# A nanobody against the DUF1659 domain-containing protein of Philodulcilactobacillus myokoensis

Target sequence: MIKRQWNKTNVVYKMAGIKHPNGLKRSFNNVIAEVSDQQLATFGKILETLSDGDKFESATITDNTQVFDVNA

Starting nanobody (VHH) sequence: QVQLVQSGGGLVQAGGSLRLSCAASVRIYSIPLMGWYRQAPGKQRELVADILSDGGTKYADSGKGRFTISRDNAKNTVYLQMNRLKPEDTAVYYCHAFSFSPDGGPAWGQGTQVTVSS

A model of the two together, with the target as the first chain:
Amino acid sequence: MIKRQWNKTNVVYKMAGIKHPNGLKRSFNNVIAEVSDQQLATFGKILETLSDGDKFESATITDNTQVFDVNA
Amino acid sequence: QVQLVQSGGGLVQAGGSLRLSCAASVRIYSIPLMGWYRQAPGKQRELVADILSDGGTKYADSGKGRFTISRDNAKNTVYLQMNRLKPEDTAVYYCHAFSFSPDGGPAWGQGTQVTVSS
């Protein structure tokens, strides 16, 4: 039997602003398996609100999932 | 849906200290933001402190220098240490958490009364 196993999902936000013209990366590791695009955008806005002038540019999702055979 | 259970709080004299606790139903290392808001009677709910899973923190000016937010992944709990409490700190304190879940919205704890007597 072929089984798919989610292990982890990481999200990296790129923020930019006058104080970070080349960008600032903020990493949020080991988040839930099924990240919604709307919540990614919402959290980007939250990060803008908590920062001093940074703007949300992008979020990159990295998903680690294994596929293996569990037959005995 | 993340569930948050608060503990701590109560009555304390001015100048005293309290530690509020907030335990989550999922591992807090997977929650990108947790924190505390408070609401005094007749006032809007206001930020007290946030802690992000990348180590970032944000404090409201009203508690800056007196309040410390921290997280303990082993106990799956976020703490708010409140020192040198003033009567103006009297409020219901709410833990909150953000989630990337499709069902959206921040989760809130049940609220904990903090009363600071003069």

The site comprised a target helix (Q39 to L50), strand residues V11 and R26 to N29, and the loop from N30 to V35. At the start, binder F98 and F100 in CDR3 lay against the helix, with F100 also reaching the loop. Binder P32 in CDR1 and L52 in CDR2 met target F28 and F43, and binder D54 formed a salt bridge with target R26.

All structures and effects described here are unverified predictions from a structural model. Numbering is sequential along each chain, rather than by an antibody scheme. Each variant was made from, and compared with, the best design so far, called the reference.

## F98->I

All told, the F98->I variant was predicted to bind the target more weakly. Binder F98 had rested against Q39, T42, F43 and I46 of the target helix, whereas the variant could not be placed reliably. The smaller, branched isoleucine probably covered that surface less well than a flat ring.

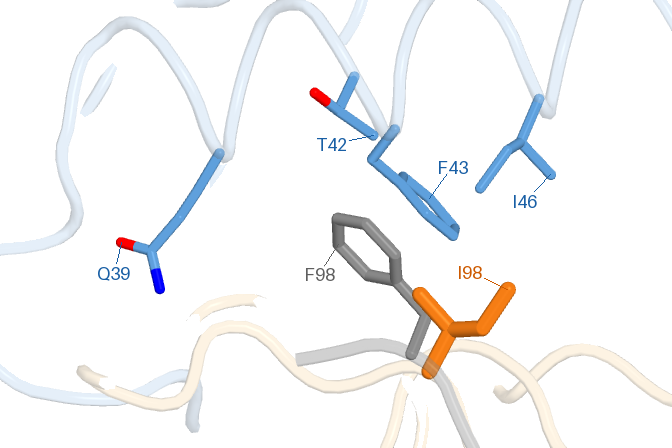
F98->I beside target Q39, T42, F43 and I46, with the old side chain gray, the new one orange and target residues blue. Here and below, any dashes link polar atoms that lie close in one sampled model; only those that persist from model to model count as bonds in the text.

## D54->N/S101->K/G105->K

Introduced into the binder, D54->N/S101->K/G105->K left the predicted affinity about the same. N54 kept its contact with target F28 but traded the R26 salt bridge for a hydrogen bond to the S27 backbone. In CDR3, K101 leaned on target I32, and K105 found no lasting partner. The salt bridge therefore seemed dispensable in this combination.

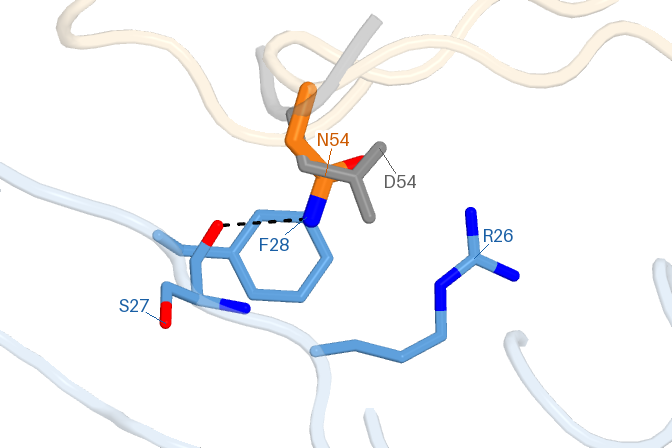
D54->N with target R26, S27 and F28.

## G56->F

Given G56->F, predicted binding rose. The CDR2 glycine had only grazed target R26, while the new ring lay against both R26 and L50, plausibly burying nonpolar surface. CDR1 also shifted: binder Y29 met target V31 and I32, and S30 formed a backbone hydrogen bond with target N30. Binder S99 lost its hydrogen bond to target Q39. This variant became the reference.

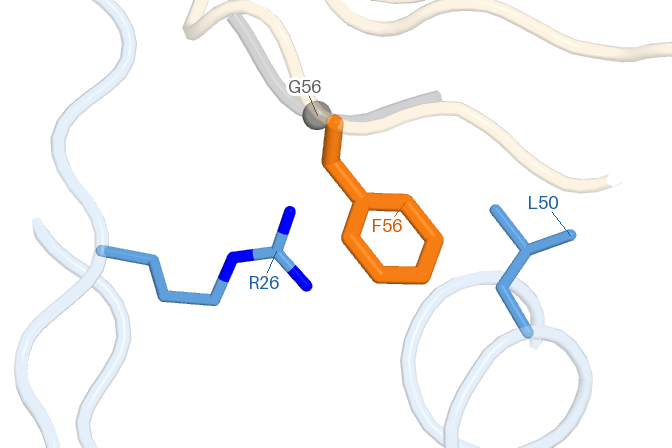
G56->F with target R26 and L50.

## I28->S/Y29->F/F56->G

Variant I28->S/Y29->F/F56->G behaved in the model much like the reference, which was retained. Binder position 28 stayed peripheral, and F29 held target V31 and I32 without the tyrosine hydroxyl. G56 gave up the ring's packing against target R26 and L50, while binder L52 gained target L47. Such adjustments may have offset the loss, so F56 did not appear essential.

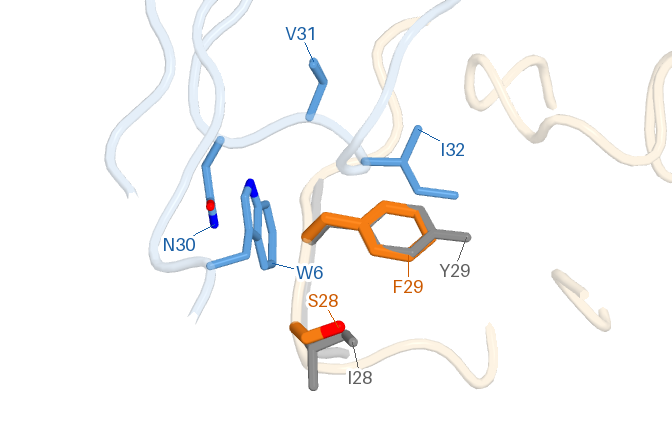
Y29->F and I28->S with target W6, N30, V31 and I32.

## I28->Y/P32->I/G105->L

When I28->Y/P32->I/G105->L was introduced, predicted binding weakened greatly. No dependable arrangement of the complex emerged. Binder I28 and G105 had been marginal, but P32 had sat against target F28 and F43. Losing that compact, rigid residue was a plausible cause, although it was not tested alone.

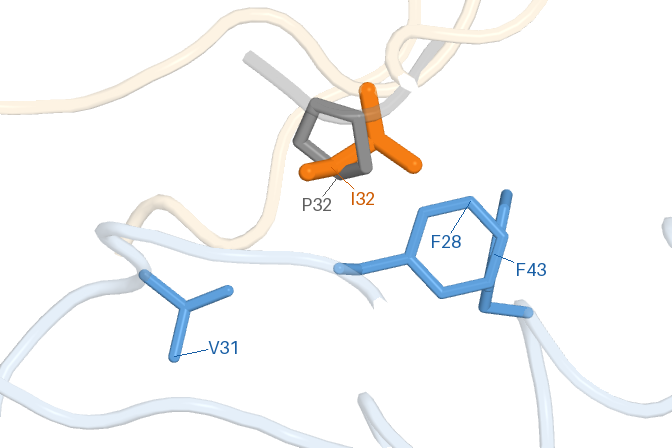
P32->I with target F28, V31 and F43.

## G55->Y/F56->G/P102->R

Overall, the G55->Y/F56->G/P102->R variant was predicted to bind far more weakly. Binder G55 had made no steady contact, F56 had covered target R26 and L50, and P102 had brushed target E34 and Q39. The variant's position was too uncertain for contacts to explain the loss. Since G56 had been tolerated before, the other replacements or the combination were likelier causes.

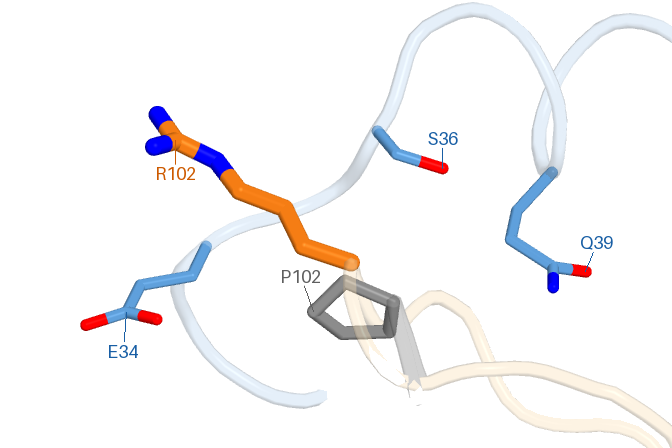
P102->R with target E34, S36 and Q39.

## L33->I/F100->Y/G104->A

With L33->I/F100->Y/G104->A, the computed affinity was severely compromised. The model found no convincing binding mode. Binder L33 had touched target F43, and the G104 backbone had hydrogen-bonded to target Q39. Binder F100 had occupied a largely hydrophobic pocket of target Y13, V31, V35, Q39, L40 and F43. A hydroxyl might be costly to bury there, but any of these replacements could have contributed.

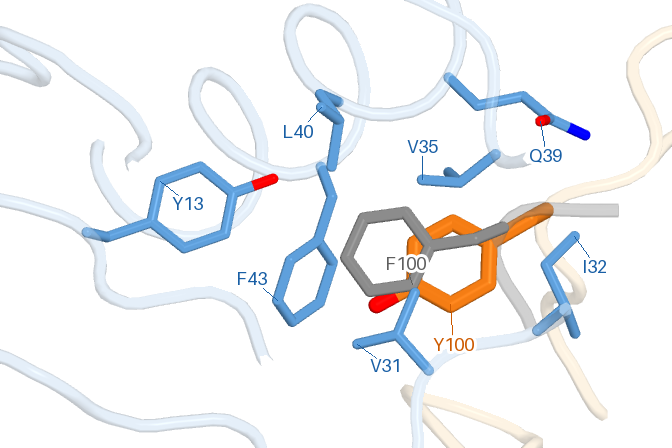
F100->Y with target Y13, V31, I32, V35, Q39, L40 and F43.

## Y29->S/F98->M/F100->Y

Predicted binding dropped sharply with Y29->S/F98->M/F100->Y. Again the binder could not be positioned with confidence. These replacements removed the ring against target V31 and I32, removed the ring along the helix, and added a hydroxyl at the pocket. Both variants carrying Y100 thus fared badly, though neither isolated it.

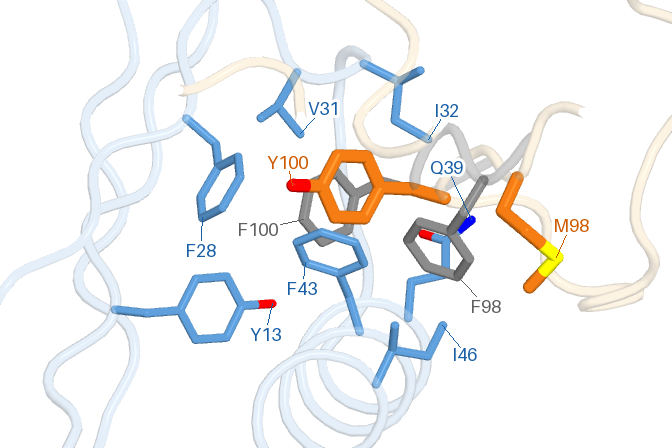
F100->Y and F98->M with target Y13, F28, V31, I32, Q39, F43 and I46.

## S30->T/F98->Y/S99->A

Variant S30->T/F98->Y/S99->A was modelled as a weaker binder. Y98 preserved the packing against target T42, F43 and I46 and hydrogen-bonded to the Q39 backbone, while A99 made no steady contact. T30 lost the backbone bond to target N30, and binder Y29 moved from target V31 and I32 to N30. Binder F100 also lost target Y13. The new hydrogen bond was apparently not enough to compensate.

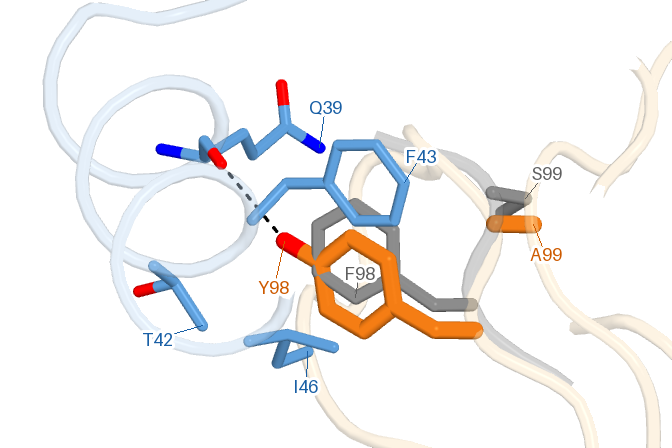
F98->Y and S99->A with target Q39, T42, F43 and I46.

## S30->F/L52->W/F100->L

Once S30->F/L52->W/F100->L was introduced, expected binding weakened greatly. No trustworthy complex was obtained. Large rings had replaced binder S30, which bonded to target N30, and L52, which fitted against target F28 and L50, while the pocket residue had shrunk. Crowding was conceivable, but the effects could not be separated.

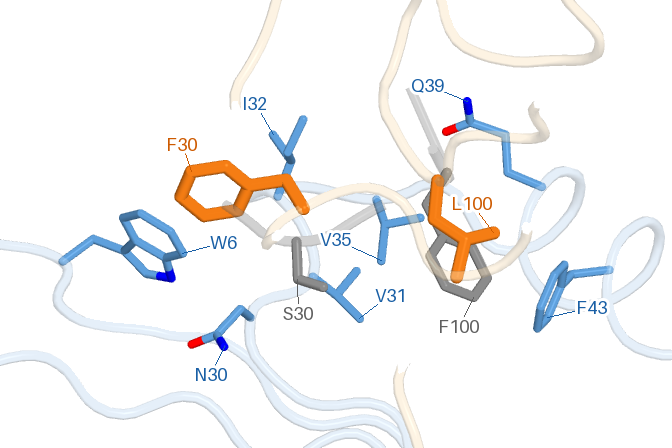
F100->L and S30->F with target W6, N30, V31, I32, V35, Q39 and F43.

## S101->G

On balance, the S101->G variant was predicted to bind no differently. G101 kept the backbone hydrogen bond to target Q39 and added one to the E34 backbone. Binder P102 settled against E34, while F100 lost target Y13. The serine side chain seemed unnecessary, and the reference stayed unchanged.

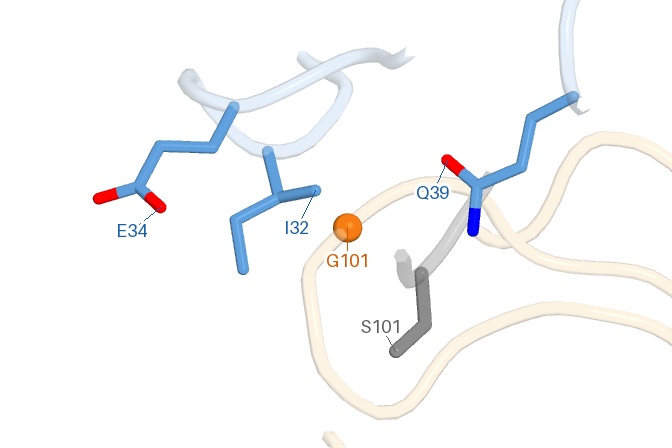
S101->G with target I32, E34 and Q39.

## S30->T/S101->G/P102->R

Introduced together, S30->T/S101->G/P102->R improved the predicted affinity. Where proline had only skimmed target E34, R102 formed a salt bridge with it, and G101 kept the bond to target Q39. T30 lost the backbone bond to target N30, binder Y29 shifted from target V31 and I32 to N30, and binder V26 reached I32.

As G101 alone had been neutral, the charge pair was an attractive explanation. However, R102 had also appeared in a much poorer variant, so its context probably mattered. All three replacements were carried forward.

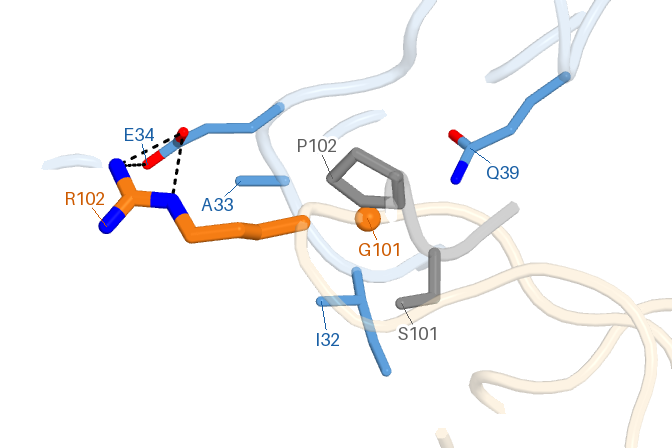
S101->G and P102->R with target I32, A33, E34 and Q39.

## S99->A/F100->L/D103->G

Given S99->A/F100->L/D103->G, modelled binding rose. Binder positions 99 and 103 had little or no target contact before or after. L100 lost target L40 but retained V11, V31, V35, Q39 and F43, and gained a backbone hydrogen bond with I32. Binder R102 added a backbone bond to target A33 and packed against E34, while T30 closed on target V31.

The smaller leucine, perhaps helped by a flexible G103, may have let CDR3 lie closer to the target loop. Its earlier poor showing had come with F30 and W52. This variant became the reference.

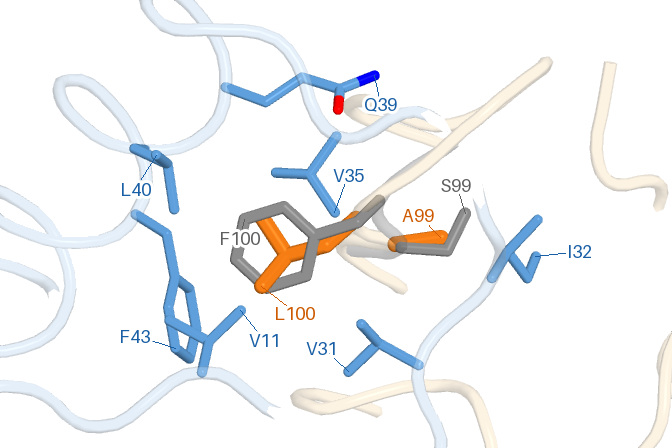
F100->L and S99->A with target V11, V31, I32, V35, Q39, L40 and F43.

## S53->F

Variant S53->F behaved as a weaker binder in the prediction. The CDR2 serine had scarcely reached target F28. The ring contacted F28 and N29, but neighboring binder L52 lost its hold on F28, suggesting that the added bulk displaced a more useful contact.

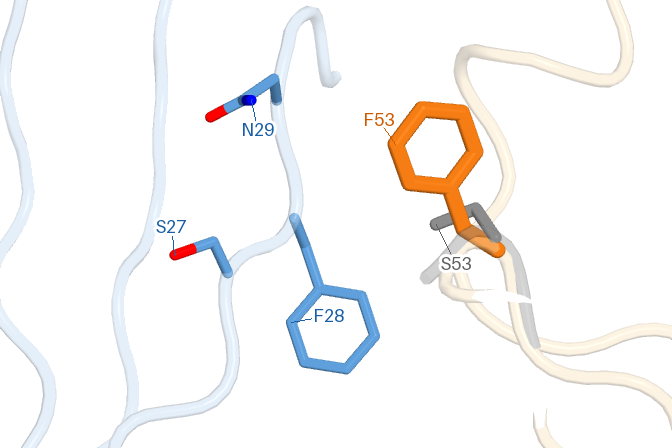
S53->F with target S27, F28 and N29.

## T30->Y/P32->F/R102->H

When T30->Y/P32->F/R102->H was introduced, predicted binding fell steeply. Y30 exchanged target V31 for I32, and F32 added target N29 and V31 to the proline's contacts. Meanwhile, binder V26, D54 and L100 lost target I32, F28 and V11, respectively. H102 kept the backbone bond to target A33 but offered E34 a hydrogen bond instead of a salt bridge. Both CDR1 bulk and the lost charge could have mattered.

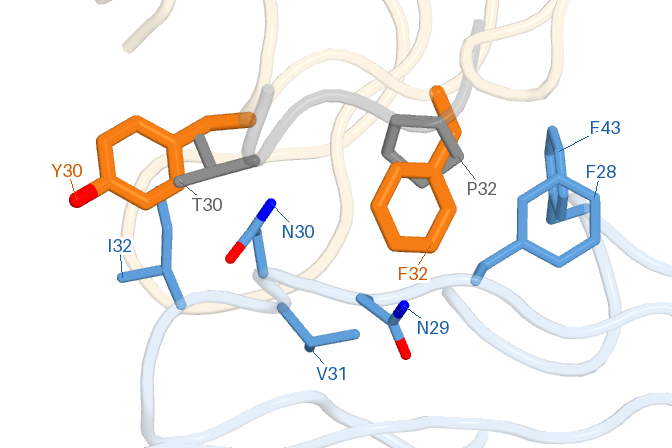
P32->F and T30->Y with target F28, N29, N30, V31, I32 and F43.

## T30->S/K58->F/L100->T

All told, the T30->S/K58->F/L100->T variant was predicted to bind much more weakly. S30 loosened from target N30 and V31, while F58 met target L50 as the lysine had. T100 retained only target V35 and lost the backbone bond to I32. A short, polar residue leaving the pocket underfilled seemed the likeliest cause.

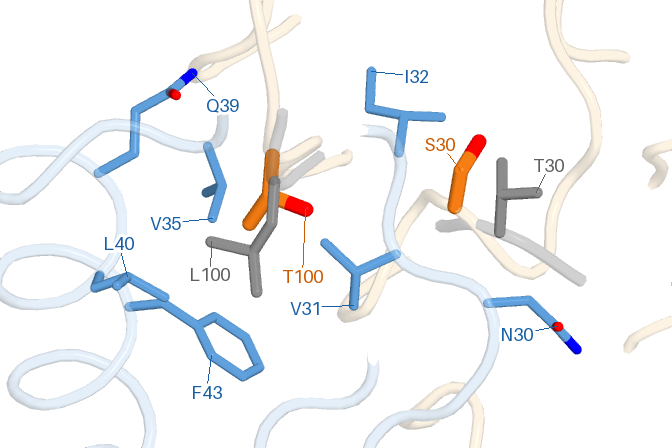
L100->T and T30->S with target N30, V31, I32, V35, Q39, L40 and F43.

## L100->F

On its own, L100->F severely compromised the computed affinity. The ring regained target L40 but lost V11 and the backbone bond to I32. CDR1 rearranged too, with binder V26 leaving target I32, T30 leaving V31, and Y29 returning to both. This isolated a preference for leucine in this background, perhaps because it filled the pocket while allowing the backbones to pair.

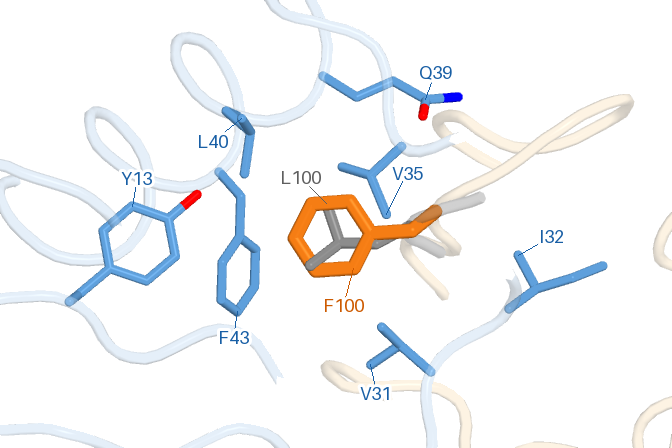
L100->F with target Y13, V31, I32, V35, Q39, L40 and F43.

## The final design and what the target wants

The best design carried S30->T/G56->F/S99->A/F100->L/S101->G/P102->R/D103->G. It was predicted to bind far better than the start, with a confidently modelled interface.

Final sequence: QVQLVQSGGGLVQAGGSLRLSCAASVRIYTIPLMGWYRQAPGKQRELVADILSDGFTKYADSGKGRFTISRDNAKNTVYLQMNRLKPEDTAVYYCHAFALGRGGGPAWGQGTQVTVSS

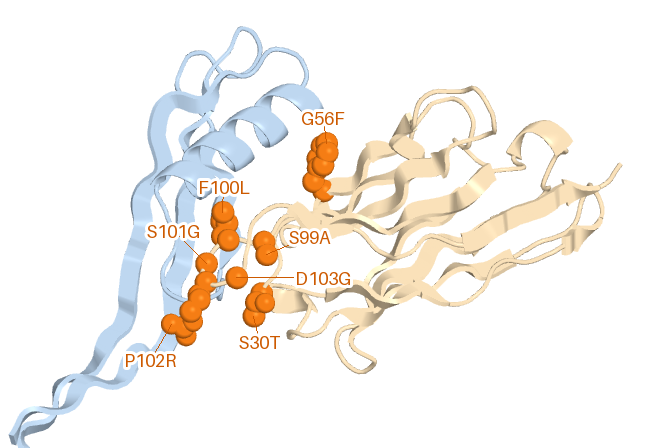
The final complex, with the target pale blue, the binder pale orange and side chains that differ from the start as orange spheres.

The predictions favored an interface centered on CDR3. Binder position 98 suited phenylalanine along target T42, F43 and I46. Position 100, in the final loop, suited leucine in the pocket around target V11, V31, V35 and F43. The backbone of binder 100 to 102 bonded to target I32, Q39 and A33, and a positive arginine at 102 complemented E34.

Around this core, the model favored compact binder P32 and L52 against target F28, T30 beside the target loop, and a small residue at 53. The binder's D54 salt bridge seemed replaceable, and F56, though helpful when introduced, was not among the final design's main contacts.

The clearest things to avoid were isoleucine at 98, phenylalanine at 53, and a return to phenylalanine at 100. Polar side chains at 100 and bulky ones at 30, 32 or 52 also looked unfavorable, although they were tested only in combination.